The target was an ANTAR domain-containing protein from Streptomyces.

Target sequence: MSADTAAAVAAIRLGLQTLRHTALGDTADHEDQAHVLQALYDDRHREGSVLGMVSDMLTDLGLTLGDQGAEDAAEAVDEAAAYVQDSAGLRLERARTVLTGQRNRT

Starting antibody Fv, numbered sequentially along each chain: VH: QVQLVQSGAEVKKPGASVKVSCKAFGYTFRKYYIHWVRQAPGQGLEWVGLIGRGEGRTNYAQKFQGRVTMTRDTSISTAYMELSRLRSDDTAVYYCARILNGGGSFRTFSYWGQGTMVTVSS VL: DIQMTQSPSSVSASVGDRVTIACRASQSIFIHVNWYQQRPGKAPQLLIYAAWKLASGVPSRFSGSGSGTDFTLTINSLQPEDFATYYCQQSESLPPTFGGGTKLEIK

The predicted pose of the binder on its target:
Amino acid sequence: MSADTAAAVAAIRLGLQTLRHTALGDTADHEDQAHVLQALYDDRHREGSVLGMVSDMLTDLGLTLGDQGAEDAAEAVDEAAAYVQDSAGLRLERARTVLTGQRNRT
Amino acid sequence: QVQLVQSGAEVKKPGASVKVSCKAFGYTFRKYYIHWVRQAPGQGLEWVGLIGRGEGRTNYAQKFQGRVTMTRDTSISTAYMELSRLRSDDTAVYYCARILNGGGSFRTFSYWGQGTMVTVSS
Amino acid sequence: DIQMTQSPSSVSASVGDRVTIACRASQSIFIHVNWYQQRPGKAPQLLIYAAWKLASGVPSRFSGSGSGTDFTLTINSLQPEDFATYYCQQSESLPPTFGGGTKLEIK
């Protein structure tokens, strides 16, 4: 792992530890937990959410790998991007909606 | 302002081939899957297949395997569907559709072309 | 392949009525169902995705619900422009599959 990659991972770990504390700390309530779920995934503001950014990065990486001829890797990465968004992300959005008691906004 | 504009209606005889085009506007074409869905007169919607991003990997419905070829040309933001060995029951409106989100959400059709009527008459 | 069974196949209703359309998947698809509206002579338009989320620009009189295998589309206070055919579609796996459609006609 390159030094730049290691530094990036350390920064992400710190951010995730902060979100964990916000959601699971001694004084956390459902509002805190809903805010953390939204920070993890927000379908309307993907670039402002963790999983939205991960899905977008994987999508771009998949396109780049395909352009470079690494087709099996590109397909795997593209599929991973779909699961992050469509399976994980949408489930987190459902959980947030239930926690806030928000009426169906559809 | 996403828009998909398809080629005009086609009349074909059985055994011929048809190639339908779908020109994309208002988004980064190469970053999105394109699906093709058809509708026979008075009937429901039927998925034909998809073409992915990058090298244009395809996945076709089983009934069209061996008869359909989907391609794309990123230089002119255009996707194509070619259906060969046409039969009268291939008479349908053929739609191209773009998915809701980039490559990570490839099964929800948020933008549709206007449709291309393909008539196969014996 | 996941089969989508839609009912009723047609319904007659008046402006102002409330209409509910049902869709059942042959196996659990969680919330991965979409609803499309198709007006005569036009392409389908996405109304609802993920069972309940309104697509951009869709009026709030449309709503969706369900999870697992049983899903509904509800239209409150029908408007003249709502007379169309409605399709459900599962987005859980390839191949994506559609319900048979529900034609909503003016009474």
């Amino acid at each position: 792992m390159s030094a730049d990659t290691a530094a990036a991972v350390a920064a992400i770990r710190l951010g995730l530890q902060t979100l964990r504390h916000t959601a699971l700390g001694d004084t956390a309530d459902h509002e805190d937990q809903a805010h953390v779920l939204q920070a993890l995934y927000d379908d309307r503001h993907r670039e402002g959410s963790v999983l939205g950014m991960v899905s977008d990065m994987l999508t771009d990486l998949g396109l780049t790998l395909g352009d470079q001829g690494a087709e099996d890797a590109a397909e795997a990465v593209d599929e991973a991007a779909a699961y992050v968004q469509d399976s994980a992300g949408l489930r987190l959005e459902r959980a947030r909606t239930v926690l806030t008691g928000q009426r169906n906004r559809t | 302002q996403v828009q998909l504009v398809q080629s005009g209606a086609e009349v074909k005889k059985p055994g011929a081939s048809v190639k339908v085009s779908c020109k994309a506007f208002g988004y980064t074409f190469r970053k999105y899957y394109i699906h093709w869905v058809r509708q026979a007169p008075g009937q429901g919607l039927e998925w034909v297949g998809l073409i992915g991003r990058g090298e244009g990997r395809t996945n076709y419905a089983q009934k069209f395997q061996g008869r359909v070829t989907m391609t794309r040309d990123t230089s002119i933001s255009t996707a194509y569907m070619e259906l060969s060995r046409l039969r009268s029951d291939d008479t349908a409106v053929y739609y191209c559709a773009r998915i809701l989100n980039g490559g990570g959400s490839f099964r929800t059709f948020s933008y549709w072309g206007q449709g291309t009527m393909v008539t196969v008459s014996s | 392949d996941i089969q989508m069974t839609q009912s009723p196949s047609s319904v007659s209703a008046s402006v102002g009525d409330r209409v509910t359309i049902a869709c059942r998947a042959s196996q659990s698809i969680f919330i991965h169902v979409n609803w499309y509206q198709q007006r005569p002579g036009k392409a389908p338009q996405l109304l609802i995705y993920a069972a309940w989320k309104l697509a951009s620009g869709v009026p709030s009189r449309f709503s969706g619900s369900g999870s697992g295998t049983d899903f509904t589309l509800t239209i409150n206070s029908l408007q003249p422009e709502d007379f169309a055919t409605y399709y459900c579609q599962q987005s859980e796996s390839l191949p994506p599959t559609f319900g048979g459609g529900t034609k909503l006609e003016i009474k």

All structures and binding effects described here, however plausible, were computed rather than measured.

The first design carried VH S105T, and computed binding stayed about level. In CDR-H3, serine had only grazed target Q85 and D86, and threonine found no lasting partner, so the extra methyl group apparently had little to offer. VL K53 gained packing against target D43, but the starting design was retained.

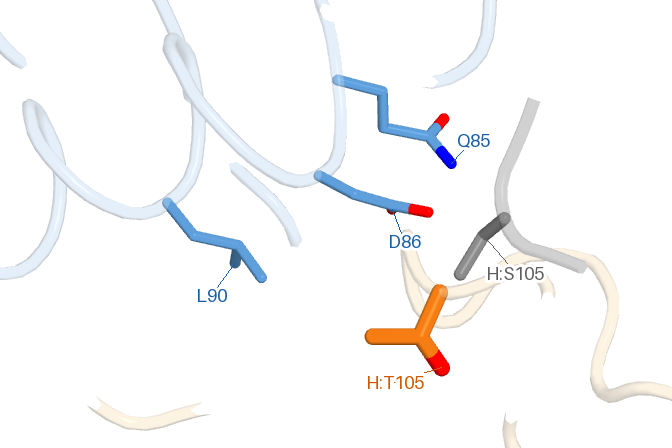
VH S105T near target Q85, D86 and L90, with the old side chain in gray, the new one in orange and target residues in blue. Dashes in these pictures mark polar contacts in a single prediction; some don't hold up in repeat predictions, and the text doesn't count them.

With VL F30Q, predicted binding was stronger. The CDR-L1 phenylalanine had rested against target R91, whereas glutamine only brushed Y83 and R91. VL H32 lost its hydrogen bond to the target D86 backbone, but VL I31, Y49 and W52 gained packing on target R91, L90 and R94, respectively. Removing the ring may have let the light chain settle more favorably. This became the best design so far.

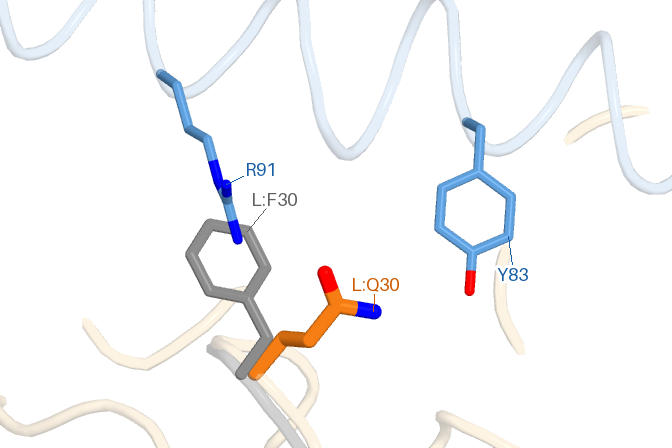
VL F30Q beside target Y83 and R91, with the old binder laid onto the new pose.

VH R30D sent computed binding down and was dropped. The CDR-H1 arginine had lain against target L63 and formed a salt bridge with D67. Aspartate, short and of the same charge as D67, kept neither contact, and VH R57 also lost its packing on target E75.

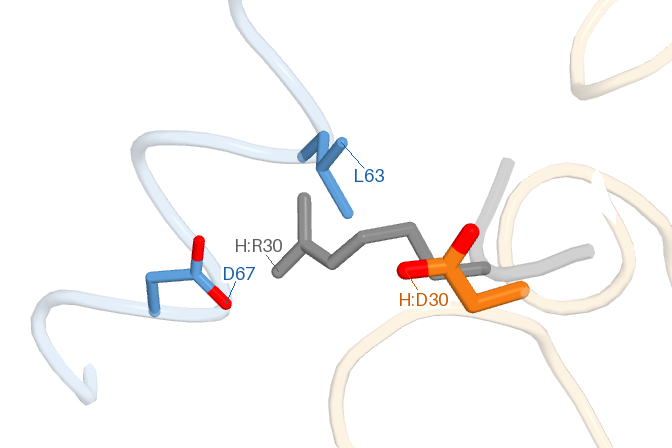
VH R30D with target L63 and D67.

The modelled interface improved with the framework replacement VL Y49N, which was carried forward. Tyrosine had leaned on target L90, while the smaller, polar asparagine hardly reached it. The contacts alone did not explain the gain.

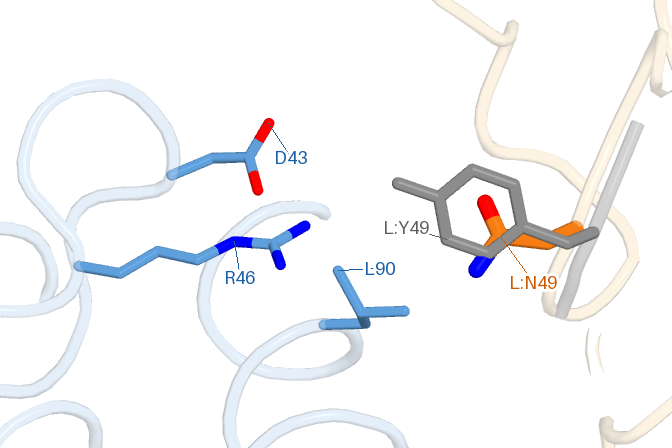
VL Y49N near target D43, R46 and L90.

VL W52E, in CDR-L2, was expected to hurt and was not kept. Tryptophan had covered target E93 and R94, but glutamate only skimmed R94, and VH N101 lost a hydrogen bond to target D86. A broad ring probably suited those long target side chains better than a carboxylate did.

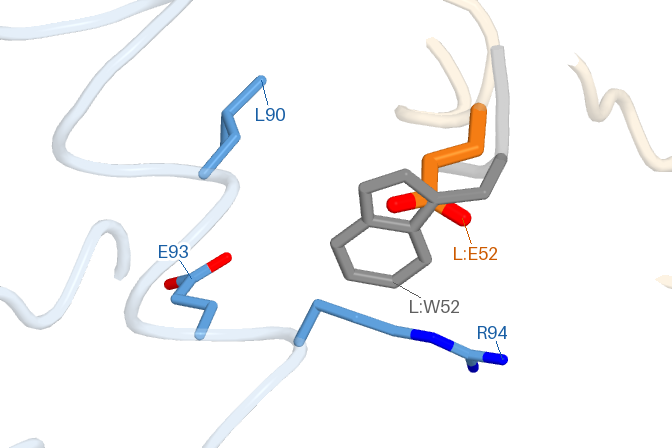
VL W52E alongside target L90, E93 and R94.

Under VH R30F, predicted binding was much weaker, so arginine stayed. Phenylalanine preserved the packing on target L63 but gave up the salt bridge to D67, and VH E55 now pressed against that same aspartate, bringing like charges together. Taken with the aspartate variant, this suggested that the site needed positive charge, and that hydrophobic contact alone was insufficient.

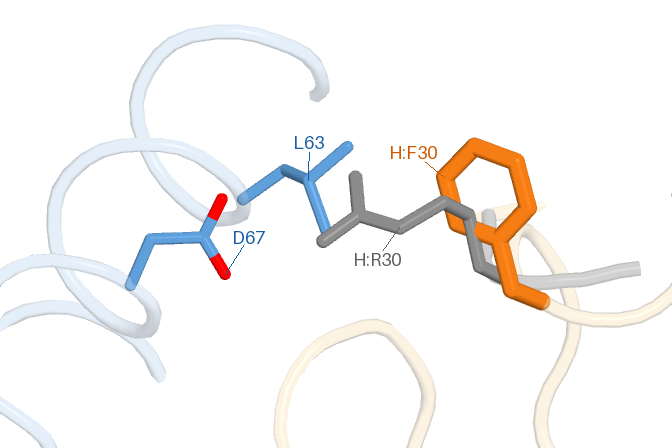
VH R30F next to target L63 and D67.

Computed binding went down with VL I31N. The CDR-L1 isoleucine had packed against target R91, and asparagine hydrogen-bonded to it instead. A hydrogen bond has to compete with water, and this one may not have repaid the lost nonpolar contact. Isoleucine was retained.

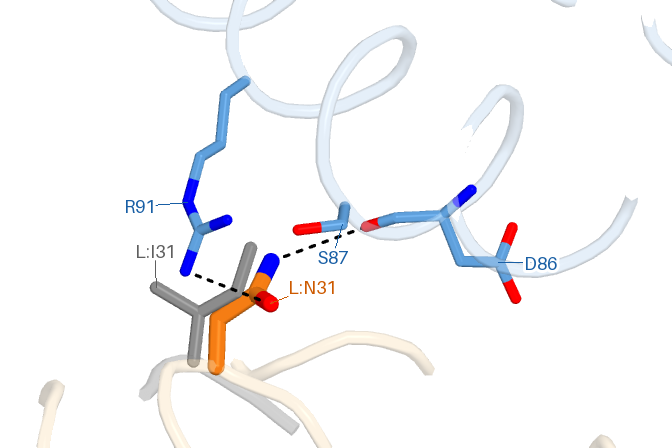
VL I31N with target D86, S87 and R91.

The modelled interface deteriorated with VL K53T, which was set aside. From CDR-L2, lysine had formed salt bridges with target D43 and E93, while the short, neutral threonine merely grazed L90. Losing that charge pairing was the likely cost. Elsewhere, VL W52 stopped packing on target E93, VH R57 lost its bridge to target E71, and VH N101 lost its hydrogen bond to target D86.

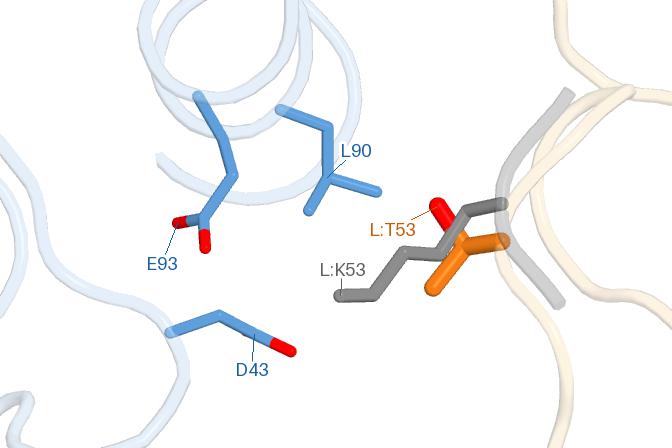
VL K53T among target D43, L90 and E93.

The charge reversal VL E92K, in CDR-L3, gave weaker predicted binding and was discarded. Glutamate had made only glancing contact with target Y83, and lysine made none that persisted. So small a change in contacts left the cause unclear.

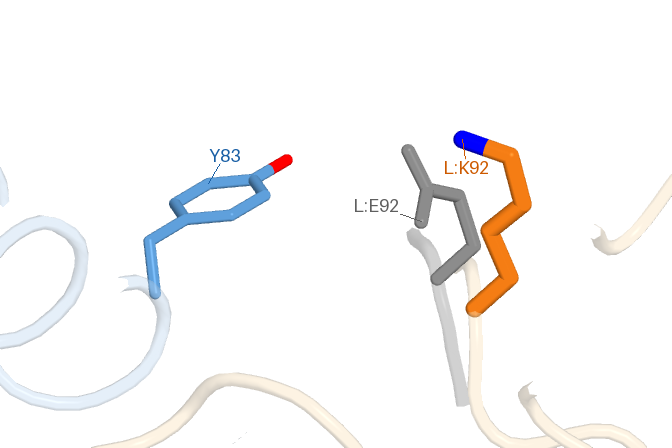
VL E92K near target Y83.

With VL W52D, computed binding fell sharply. Aspartate formed a salt bridge with target R94, but the tryptophan's packing across E93 and R94 was gone. Both acidic replacements had now fared poorly, probably because they removed a large contact surface and perhaps because they put negative charge near target E93. Tryptophan remained.

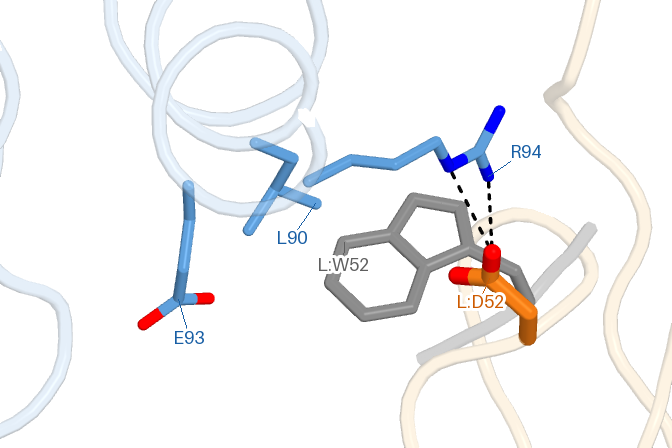
VL W52D beside target L90, E93 and R94.

VH F106L left predicted binding essentially unchanged. The CDR-H3 phenylalanine had nestled against target A82, Y83, D86 and S87. Leucine kept all but S87 and added a backbone hydrogen bond to D86. Meanwhile, VL H32 gained packing on target Y83, and VH R57 lost its bridge to target E71. The patch seemed to accept either hydrophobic side chain, and the best design so far kept phenylalanine.

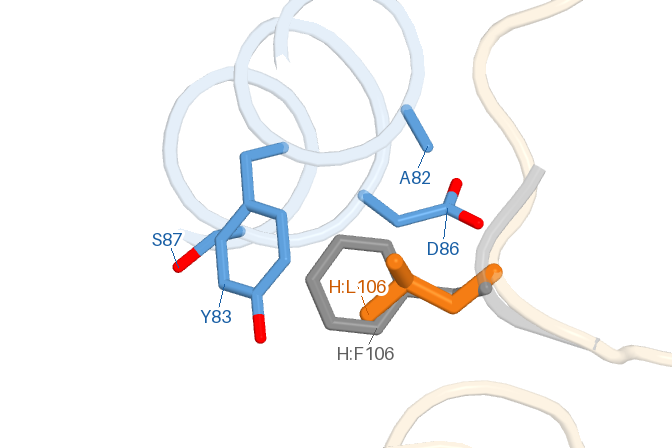
VH F106L with target A82, Y83, D86 and S87.

VH R57S was expected to hurt and was not adopted. This CDR-H2 arginine had made salt bridges to target E71, D72 and E75, an acidic cluster on a helix. Serine scarcely touched E71, presumably lacking both the reach and the charge to engage the cluster.

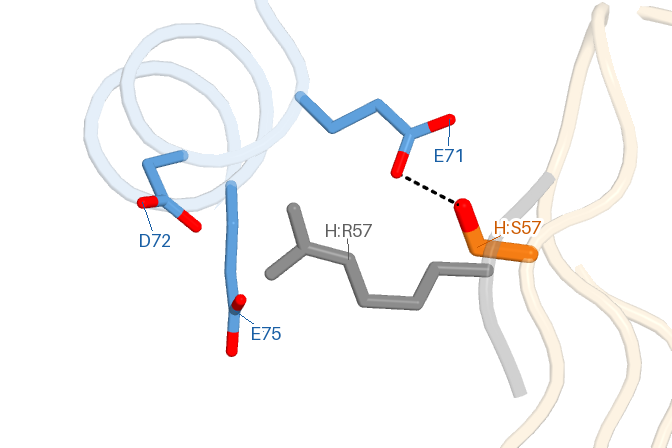
VH R57S near target E71, D72 and E75.

Computed binding went up with VH E55R, also in CDR-H2. Glutamate had sat at the edge of target E71, whereas arginine hydrogen-bonded to the target D67 backbone and packed against G69. These contacts, along with a charge better matched to the acidic surroundings, apparently outweighed the loss of the hydrogen bond from VH N101 to target D86. This became the best design so far.

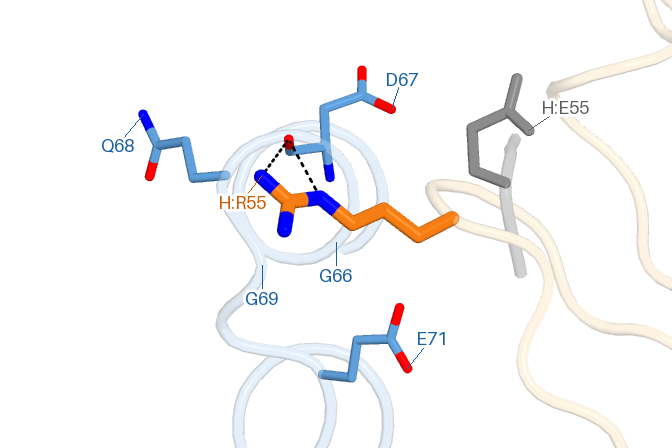
VH E55R alongside target D67, G69 and E71.

On that background, VH R57N made the modelled interface deteriorate. Asparagine still packed against target E71, but the salt bridges to E71, D72 and E75 disappeared, as did the packing on E75. As with serine, a shorter neutral residue seemed a poor substitute, and arginine was kept.

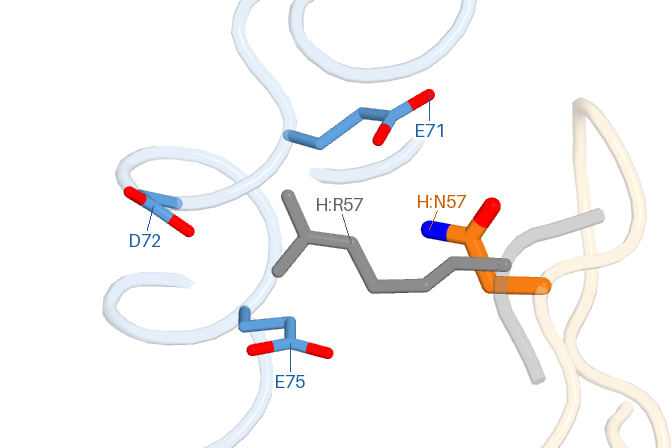
VH R57N with target E71, D72 and E75.

The reversion VL Q30F made predicted binding much weaker. Glutamine had only brushed target Y83 and R91, while phenylalanine packed on S87 and R91, and VH F106 gained contact with target D78. The added contacts did not account for the drop, but the replacement favored glutamine in both directions, consistent with the ring disturbing how the binder sat. Glutamine stayed.

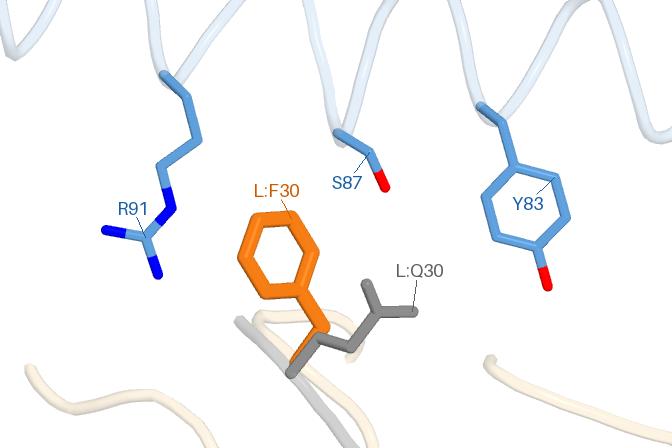
VL Q30F beside target Y83, S87 and R91.

With VH G54Y, computed binding went down. The CDR-H2 glycine had lightly touched target L63, G66 and D67. Tyrosine packed on target L63, G66, E71 and A74 and hydrogen-bonded to D78, and VH N101 regained its bond to target D86. These gains did not explain the result, although the loop may have needed glycine's small size or backbone freedom. The replacement was dropped.

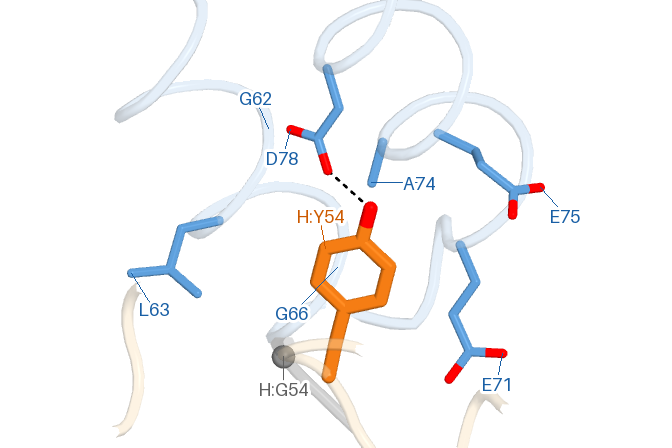
VH G54Y among target L63, G66, E71, A74 and D78.

The best design overall combined VL F30Q, VL Y49N and VH E55R. Its predicted binding was much stronger than that of the start, and its interface was modelled with moderate confidence.

Final sequence: VH: QVQLVQSGAEVKKPGASVKVSCKAFGYTFRKYYIHWVRQAPGQGLEWVGLIGRGRGRTNYAQKFQGRVTMTRDTSISTAYMELSRLRSDDTAVYYCARILNGGGSFRTFSYWGQGTMVTVSS VL: DIQMTQSPSSVSASVGDRVTIACRASQSIQIHVNWYQQRPGKAPQLLINAAWKLASGVPSRFSGSGSGTDFTLTINSLQPEDFATYYCQQSESLPPTFGGGTKLEIK

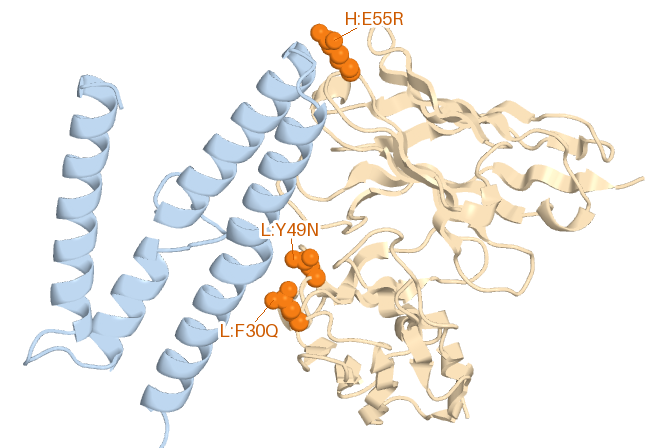
The whole final complex, with the target in pale blue, the binder in pale orange and side chains that differ from the start as orange spheres.

Against this largely acidic site, the predictions favored long, positive side chains: VH R30 at target D67, VH R55 at the backbone there, VH R57 at target E71, D72 and E75, and VL K53 at target D43 and E93. VH Y33 and R53 also engaged target D78, and VH R107 paired with target E79, though these were never varied. For packing, the models favored tryptophan at VL 52, isoleucine at VL 31 and either phenylalanine or leucine at VH 106.

They preferred polar amides to aromatic rings at VL 30 and 49, glycine to tyrosine at VH 54, and glutamate to lysine at VL 92, so neither bulk nor positive charge helped everywhere. The changes predicted to be worth avoiding were removing the basic side chains that paired with target acids and trading nonpolar packing for a lone hydrogen bond or salt bridge.